# Side-chain replacements in a minibinder against a Toprim domain-containing protein

The target is a Toprim domain-containing protein from a Thermoproteota archaeon.

Target sequence: MTQIKDHPRHRNRISFLTKEKLEEIMDWAKALSELAAEESCTIIVEGQRDMSSLRSLGVKGNYEFVREIIQSLKEGLQDEFNGHTYVILTDFDREGKLLHLNLKTMLSSLGAKIIEWPRTRYLKLGLPPKIEEAYNFVSKRRNK

Starting binder sequence: MISEEEFVKRFDSGEDEELLFVFAFIQKKLPKKASILSFVELAEGFLEGKGSEVLYKVLSKYFSEEEIEEIFKQAEEKFEEYLKEIS

The predicted pose of the binder on its target:
């Protein structure tokens, strides 16, 4: 039986990640885990599904939800942020970007240190804009 | 006073990094306690996907129309200075 001829616009392509791209993603997760292993360094995410996704991807460490940051500020506990280091991994949609900018501005003014490279590199790795989707994206595109 | 509808159009067309300077000017113009409270309100709104509505609400709560226009004017000027520094 004759096979369907290859056509440039209709070529069958495997959507799997290359070995090199997968290694870049896993290296990112490992580097971030080492950073977030420090007691004074915390990964801020929007919610529990984001934390679960990052943990499943191998990002270990200390996590805090945006609502916990909000609650601490409502309780007048702003001095707790001084001297602490944060990585902000809110989503990359419009509101998540604005949340990142707002958190960065406020926490920096309270004496916190914001480390940007985990967020800056995230999209360059080709990961989905919603953090909660990161693990499923990788697991579906991983060669066995 | 700028209508909410017109504000949403400006918000949606704005550059993300220009809005950073808008947030910075809001924080600078308010006393510390009000600044923290405004951050909380903004963060809650952004978390719920109501970003343009909450920013309009916060700006209208604390500033006159003239002050709001000045904030955006200053943010645009600062953003253009920023662009020159990184070019």
């Amino acid at each position: 039986m004759t096979q369907i001829k290859d056509h440039p616009r209709h070529r069958n392509r495997i959507s799997f990640l290359t070995k090199e791209k997968l290694e870049e993603i896993m290296d990112w997760a490992k580097a971030l885990s080492e950073l977030a292993a420090e007691e004074s360094c915390t990964i801020i995410v929007e919610g529990q599904r984001d934390m679960s996704s990052l943990r499943s991807l191998g990002v270990k460490g200390n996590y805090e939800f945006v609502r916990e940051i909000i609650q601490s500020l409502k309780e007048g506990l702003q001095d707790e942020f001084n001297g602490h280091t944060y990585v902000i991994l809110t989503d990359f949609d419009r509101e998540g970007k604005l949340l990142h900018l707002n958190l960065k501005t406020m926490l920096s003014s309270l004496g916190a240190k914001i480390i940007e490279w985990p967020r800056t590199r995230y999209l360059k790795l080709g990961l989905p804009p919603k953090i909660e989707e990161a693990y499923n994206f990788v697991s579906k595109r991983r060669n066995k | 006073m700028i209508s909410e509808e017109e504000f949403v159009k400006r918000f949606d067309s704005g550059e993300d990094e220009e809005l950073l300077f808008v947030f910075a000017f809001i924080q600078k113009k308010l006393p510390k306690k009000a600044s923290i409270l405004s951050f909380v309100e903004l963060a809650e709104g952004f978390l719920e996907g109501k970003g343009s509505e909450v920013l309009y609400k916060v700006l209208s709560k604390y500033f006159s129309e003239e002050e709001i226009e000045e904030i955006f004017k200053q943010a645009e000027e600062k953003f253009e200075e920023y662009l020159k520094e990184i070019s």

All structures and binding effects described here come from computation rather than measurement.

## V40A

V40, in the binder's third helix, lies against target residues L73 and K74. Replacing it with alanine is predicted to be advantageous. A40 keeps the L73 contact and gives up K74, while binder E44 gains a salt bridge to target R67. The smaller side chain may let the helix settle more comfortably. This design becomes the parent sequence, the best so far, on which new replacements are made and against which they are judged.

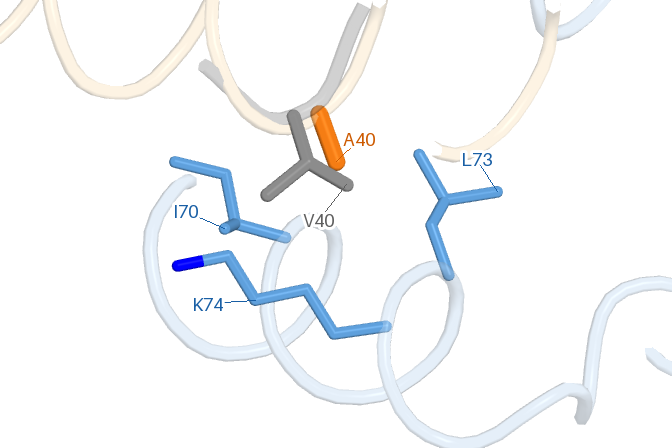
V40A beside target I70, L73 and K74, with the old side chain in gray, the new one in orange and target residues in blue. The close-ups each come from a single predicted structure, whose polar contacts are dashed; the text follows the consensus of the predictions, so the two can differ.

## D12S/K32N/F46L

In the binder, D12 forms a backbone hydrogen bond with target R94, loop residue K32 grazes target L110, and F46 in the third helix rests on target L98, L99 and N102. The combination is predicted to be severely damaging. No reliable binding arrangement emerges, so the new contacts are unknown. F46 has the broadest contacts of the replaced residues and is a plausible source of the loss, but this design does not isolate it.

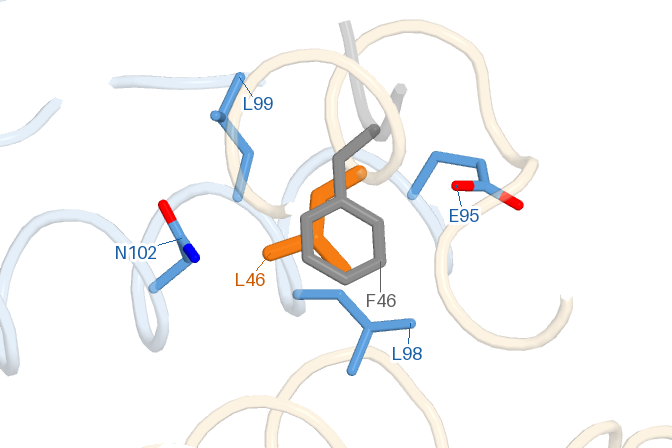
F46L near target E95, L98, L99 and N102, with the variant superimposed on the earlier design's pose.

## F11L/D16N/L47A

Binder F11, in the first helix, meets target L98 and makes a backbone hydrogen bond to R94. D16, in the second, pairs with the target's R94 and K97, and L47, in the third, nestles among the target's E46, V66, R67 and L99. The predicted damage is large. L11 keeps its hydrogen bond but loses L98, N16 offers only a hydrogen bond to R94, and A47 scarcely reaches V66 and L99. Binder E44 and E48 also lose their salt bridges to R67. Weaker packing and lost charge pairing could both contribute.

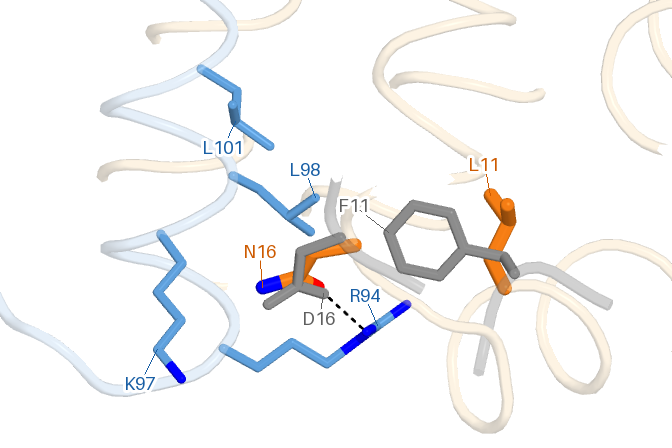
D16N and F11L with target R94, K97, L98 and L101.

## F39Q/L42N/F46M

These replacements all fall in the binder's third helix, where F39 covers target N102, T105 and M106, L42 brushes N102, and F46 sits on L98, L99 and N102. Together they are predicted to be damaging. Q39 retains M106 and makes a backbone hydrogen bond to N102 but loses T105, while N42 and M46 keep their predecessors' partners. The more polar, flexible side chains may cover this surface less well, though none can be singled out.

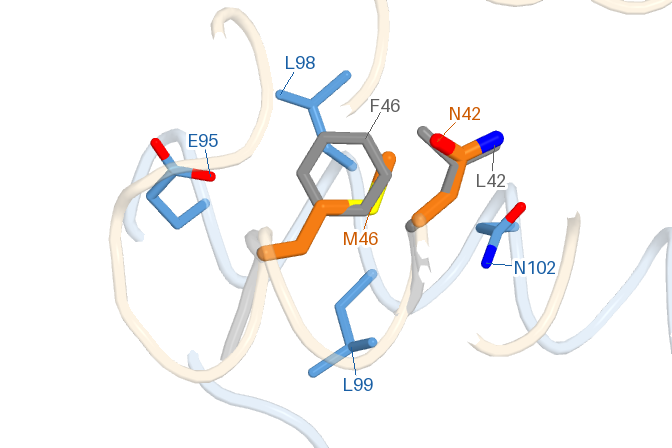
F46M and L42N with target E95, L98, L99 and N102.

## L19F/A43V/L47H

Binder L19, in the second helix, contacts target L98, A43 in the third faces target I70, and L47 fills the site formed by the target's E46, V66, R67 and L99. This design is predicted to be highly damaging, and the binder cannot be placed with confidence. Added bulk at positions 19 and 43 could crowd the interface, and a polar ring may be a poor substitute for L47.

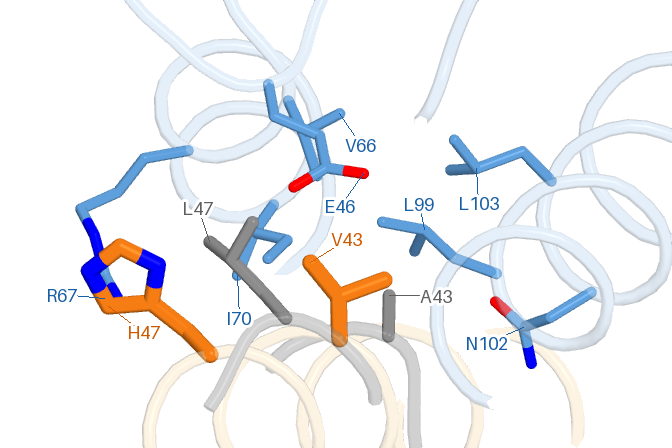
A43V and L47H near target E46, V66, R67, I70, L99, N102 and L103, with the variant overlaid on the earlier design's pose.

## F46L

Here binder F46, which spans target L98, L99 and N102, is replaced on its own. The change is predicted to be strongly damaging. L46 still meets the target leucines but no longer reaches N102. In this parent sequence the ring's extra reach appears important, and its removal could be enough to explain the result for D12S/K32N/F46L.

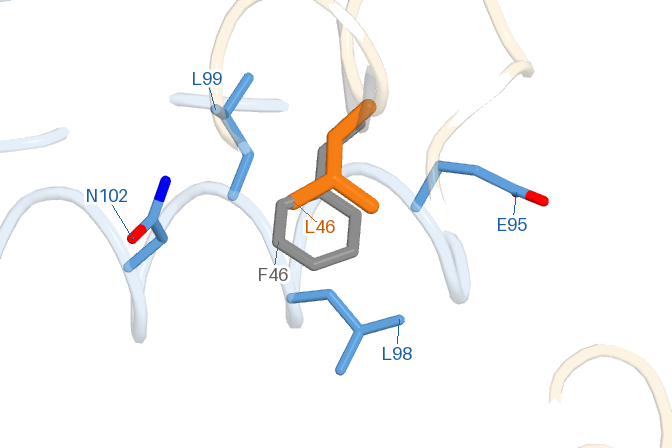
F46L with target E95, L98, L99 and N102.

## I36A/A43V/G49L

In the binder's third helix, I36 lies against target L73, Q78, M106 and L110, and A43 against I70. Loop residue G49 just touches target E95. Severe damage is predicted, with no dependable model of the complex. Alanine would remove much of a hydrophobic anchor, valine could crowd position 43, and leucine could strain a loop that relies on glycine's flexibility. These possibilities cannot be separated.

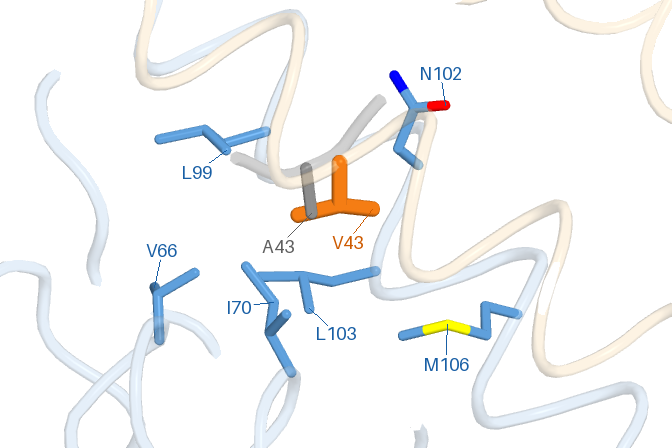
A43V with target V66, I70, L99, N102, L103 and M106.

## F23L

F23, in the binder's second helix, contacts target L101 and N102. Leucine at this position is predicted to be advantageous. L23 keeps these partners and adds L98, suggesting that a compact aliphatic side chain fits between the target's leucines better than a rigid ring does. The replacement joins V40A in the parent sequence.

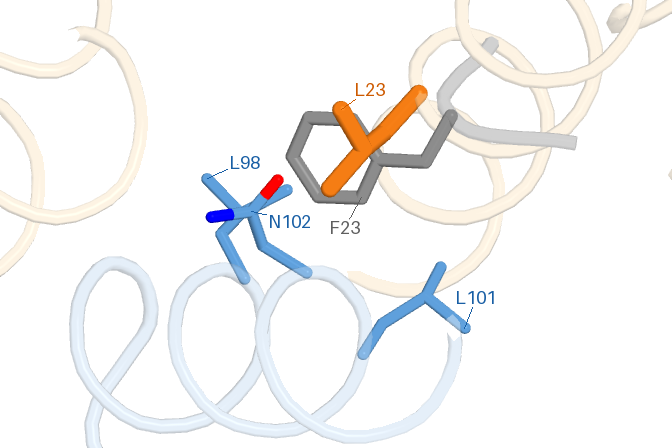
F23L with target L98, L101 and N102, the old binder superimposed on the new pose.

## Q27L

One turn further along, binder Q27 hydrogen-bonds to target N102 and T105 and also leans on T105. Its replacement is predicted to be tolerated, with no clear gain. L27 trades these interactions for contact with target S109, while binder F39 gains packing against N102 and D12 a backbone hydrogen bond to R94. The new contacts may offset the lost ones. The parent sequence keeps Q27.

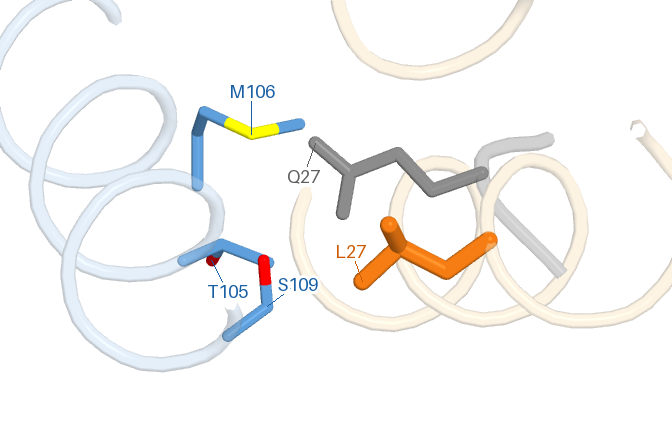
Q27L with target T105, M106 and S109, the old binder overlaid on the new pose.

## D12N

In the current parent sequence, D12 of the binder's first helix only skims target R94. Asparagine is predicted to be tolerated, making little difference, and is not adopted. N12 forms a backbone hydrogen bond with R94, an interaction that needs no particular side chain. The negative charge here seems to contribute little.

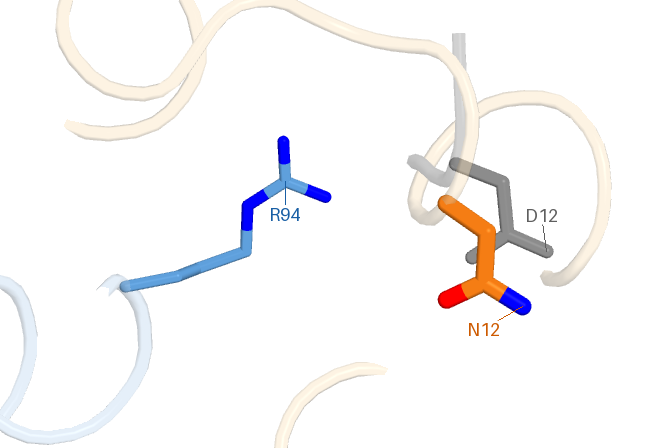
D12N beside target R94.

## E15Q/L42Y/G51R

Binder loop residue E15 lightly touches target R94, L42 lightly touches N102, and G51, in the fourth helix, makes a backbone hydrogen bond to target E95. The set is predicted to be very damaging, and the binder's position becomes uncertain. Tyrosine may be too large for position 42, or arginine may obstruct the close backbone approach that G51 allows, but there are no reliable contacts to confirm either idea.

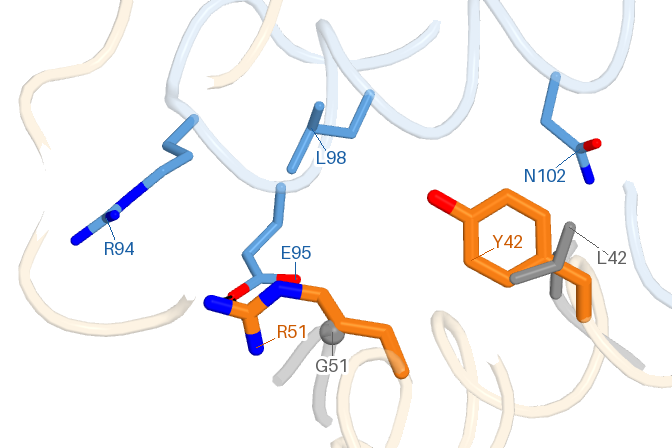
G51R and L42Y with target R94, E95, L98 and N102.

## E44R

E44, in the binder's third helix, forms salt bridges with target R67 and K74. Reversing its charge is predicted to be tolerated, without improving on the parent sequence. R44 lies near these like charges but also packs against target I70, and a backbone hydrogen bond to R94 shifts from binder F11 to D12. The salt bridges may be worth little, as is common near solvent, or the packing may compensate. E44 is retained.

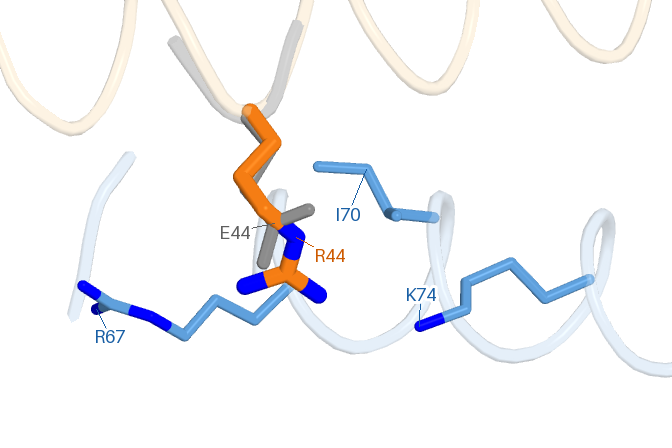
E44R with target R67, I70 and K74.

## L19A/Q27L/F39L

In the parent sequence, binder L19 now rests against target R94, and Q27 hydrogen-bonds to N102 and T105. F39 covers T105 and M106 and makes a backbone hydrogen bond to N102. This combination is predicted to be advantageous and becomes the new parent sequence.

A19 only grazes R94 and L98, L27 lies on T105, and L39 keeps M106 and the hydrogen bond. Elsewhere, binder D16 now packs against target K97, and L42 against N102. Trimming bulk may let these neighbours move closer. Because Q27L alone was neutral, the gain probably involves the other replacements, but their shares are unknown.

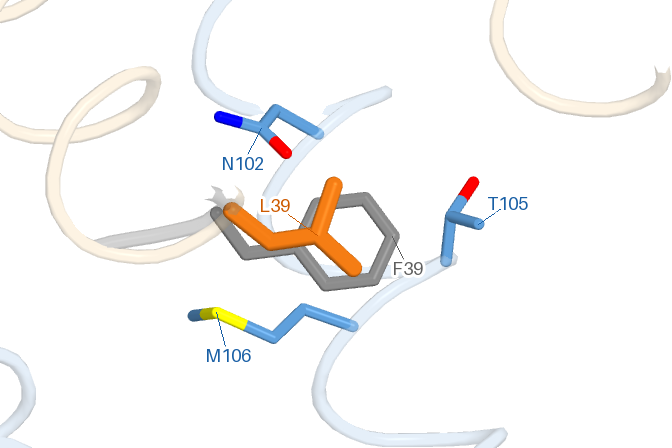
F39L with target N102, T105 and M106.

## L20E/E69K/L83V

Binder L20, in the second helix, contacts target K97, L98 and L101, whereas E69 and L83, in the fifth helix, have no stable partners on the target. The design is predicted to be tolerated, roughly matching the parent sequence, which stays in place. E20 keeps only K97, and K69 and V83 remain off the interface. The contacts do not explain why the lost hydrophobic packing costs so little.

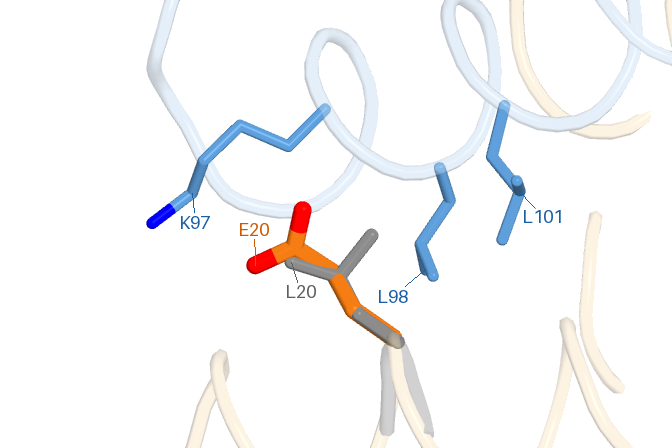
L20E with target K97, L98 and L101.

## F46L

Binder F46 still spans target L98, L99 and N102, but the parent sequence has acquired F23L, L19A, Q27L and F39L since this replacement was last made. This time it is predicted to be tolerated, with no benefit, and F46 stays. L46 again loses N102, and binder L47 loses L99. With L42 now packed against N102, the interface may depend less on the ring. The same replacement can thus have very different predicted effects in different surroundings.

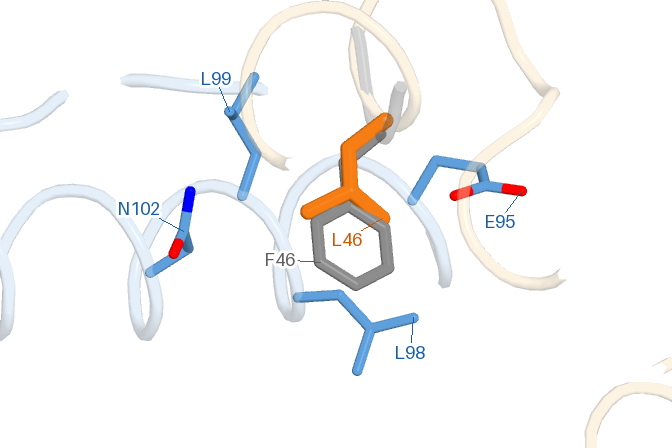
F46L among target E95, L98, L99 and N102.

## E15R/I36L/F46N

Binder E15 sits at the fringe of target R94, I36 contacts L73, M106 and L110, and F46 covers L98, L99 and N102. Changing them together is predicted to be damaging. R15 remains peripheral, L36 keeps L110 but exchanges L73 and M106 for Q78, and N46 loses N102. Binder D16 also stops packing against K97. Poorer hydrophobic coverage at position 36, a polar amide against the target leucines, or both may be responsible.

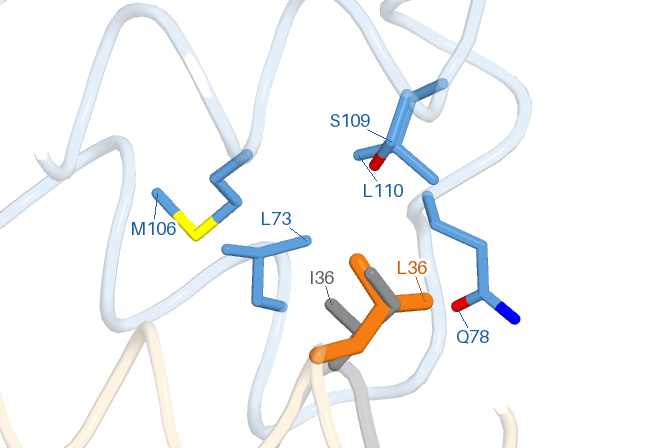
I36L with target L73, Q78, M106, S109 and L110.

## E15Y

This design changes only binder E15, the loop residue in glancing contact with target R94. Tyrosine is predicted to be tolerated but brings no advantage, so it is not carried forward. Y15 touches R94 just as lightly, suggesting that the ring finds no useful surface.

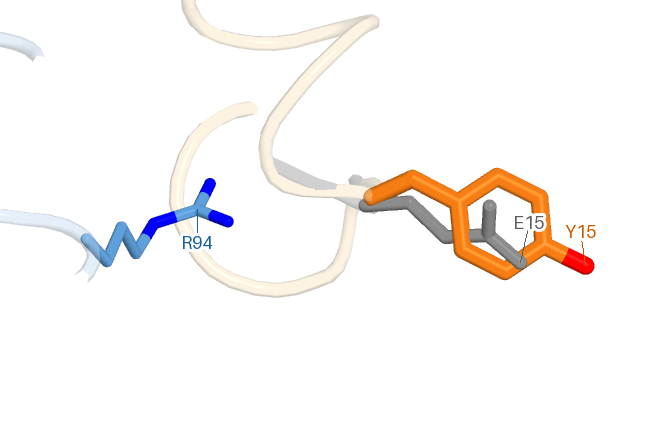
E15Y beside target R94.

## E15Q

Glutamine preserves the size of binder E15 while removing its charge next to target R94. The prediction is again a tolerated, essentially neutral change, and the parent sequence keeps E15. Contact with R94 stays marginal. This suggests that the damage from E15Q/L42Y/G51R arose at position 42 or 51, although the parent sequence then was different.

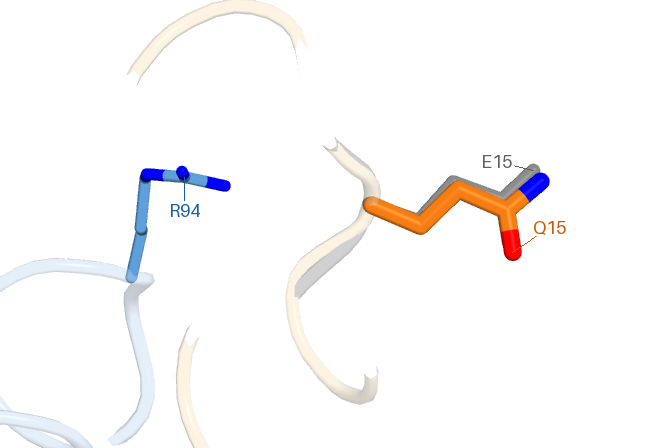
E15Q beside target R94.

## A43Y

Binder A43 now makes only light contact with target I70, L99, N102 and L103. Tyrosine here is predicted to be severely damaging. Y43 presses against all of these and V66, but binder F46 loses N102, E44 loses its salt bridge to R67, and D16 its packing against K97. The ring probably wedges the surfaces apart. Both designs containing A43V also fared very poorly, consistent with limited room, though each carried other replacements.

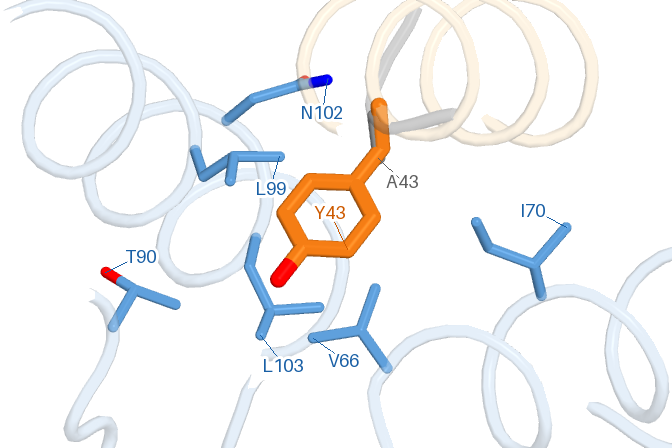
A43Y with target V66, I70, T90, L99, N102 and L103.

## The final design

The best design overall is the one produced by L19A/Q27L/F39L, which also carries F23L and V40A. Its interface is modelled with confidence, and it is predicted to bind far better than the starting binder.

Final binder sequence: MISEEEFVKRFDSGEDEEALFVLAFILKKLPKKASILSLAELAEGFLEGKGSEVLYKVLSKYFSEEEIEEIFKQAEEKFEEYLKEIS

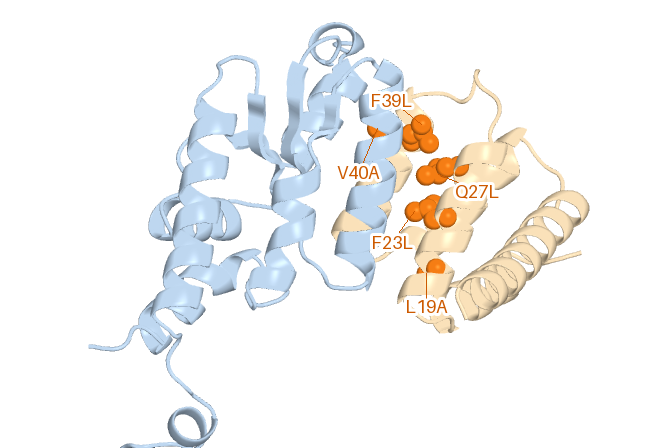
The final complex, with the target in pale blue, the binder in pale orange and side chains that differ from the start as orange spheres.

## What the target asks of a binder

The predictions favor close hydrophobic packing against the target helices bearing V66 to K74 and R94 to L110, mainly through the binder's second and third helices. Leucine suits binder position 23, against target L98 and L101, and alanine suits position 40, against L73. Positions 19, 27 and 39 do well with alanine, leucine and leucine as a set. Position 46 needs a hydrophobic side chain over target L98 and L99, with phenylalanine safer than leucine. F11, I36 and L47 are worth preserving, although the evidence comes from combined replacements.

Among polar contacts, the favored design pairs binder D16 with target R94 and K97, E44 with R67 and K74, and E48 with R67, although E44 appears dispensable. Positions 12 and 15 accept some variation, as position 20 appears to.

The predictions argue most clearly against bulk at position 43, where alanine should stay. They also counsel caution with polar residues at positions 39, 42, 46 and 47, and with large side chains in place of G49 or G51. On this target, a side chain that lets its neighbours fit appears more valuable than one that makes more contacts of its own.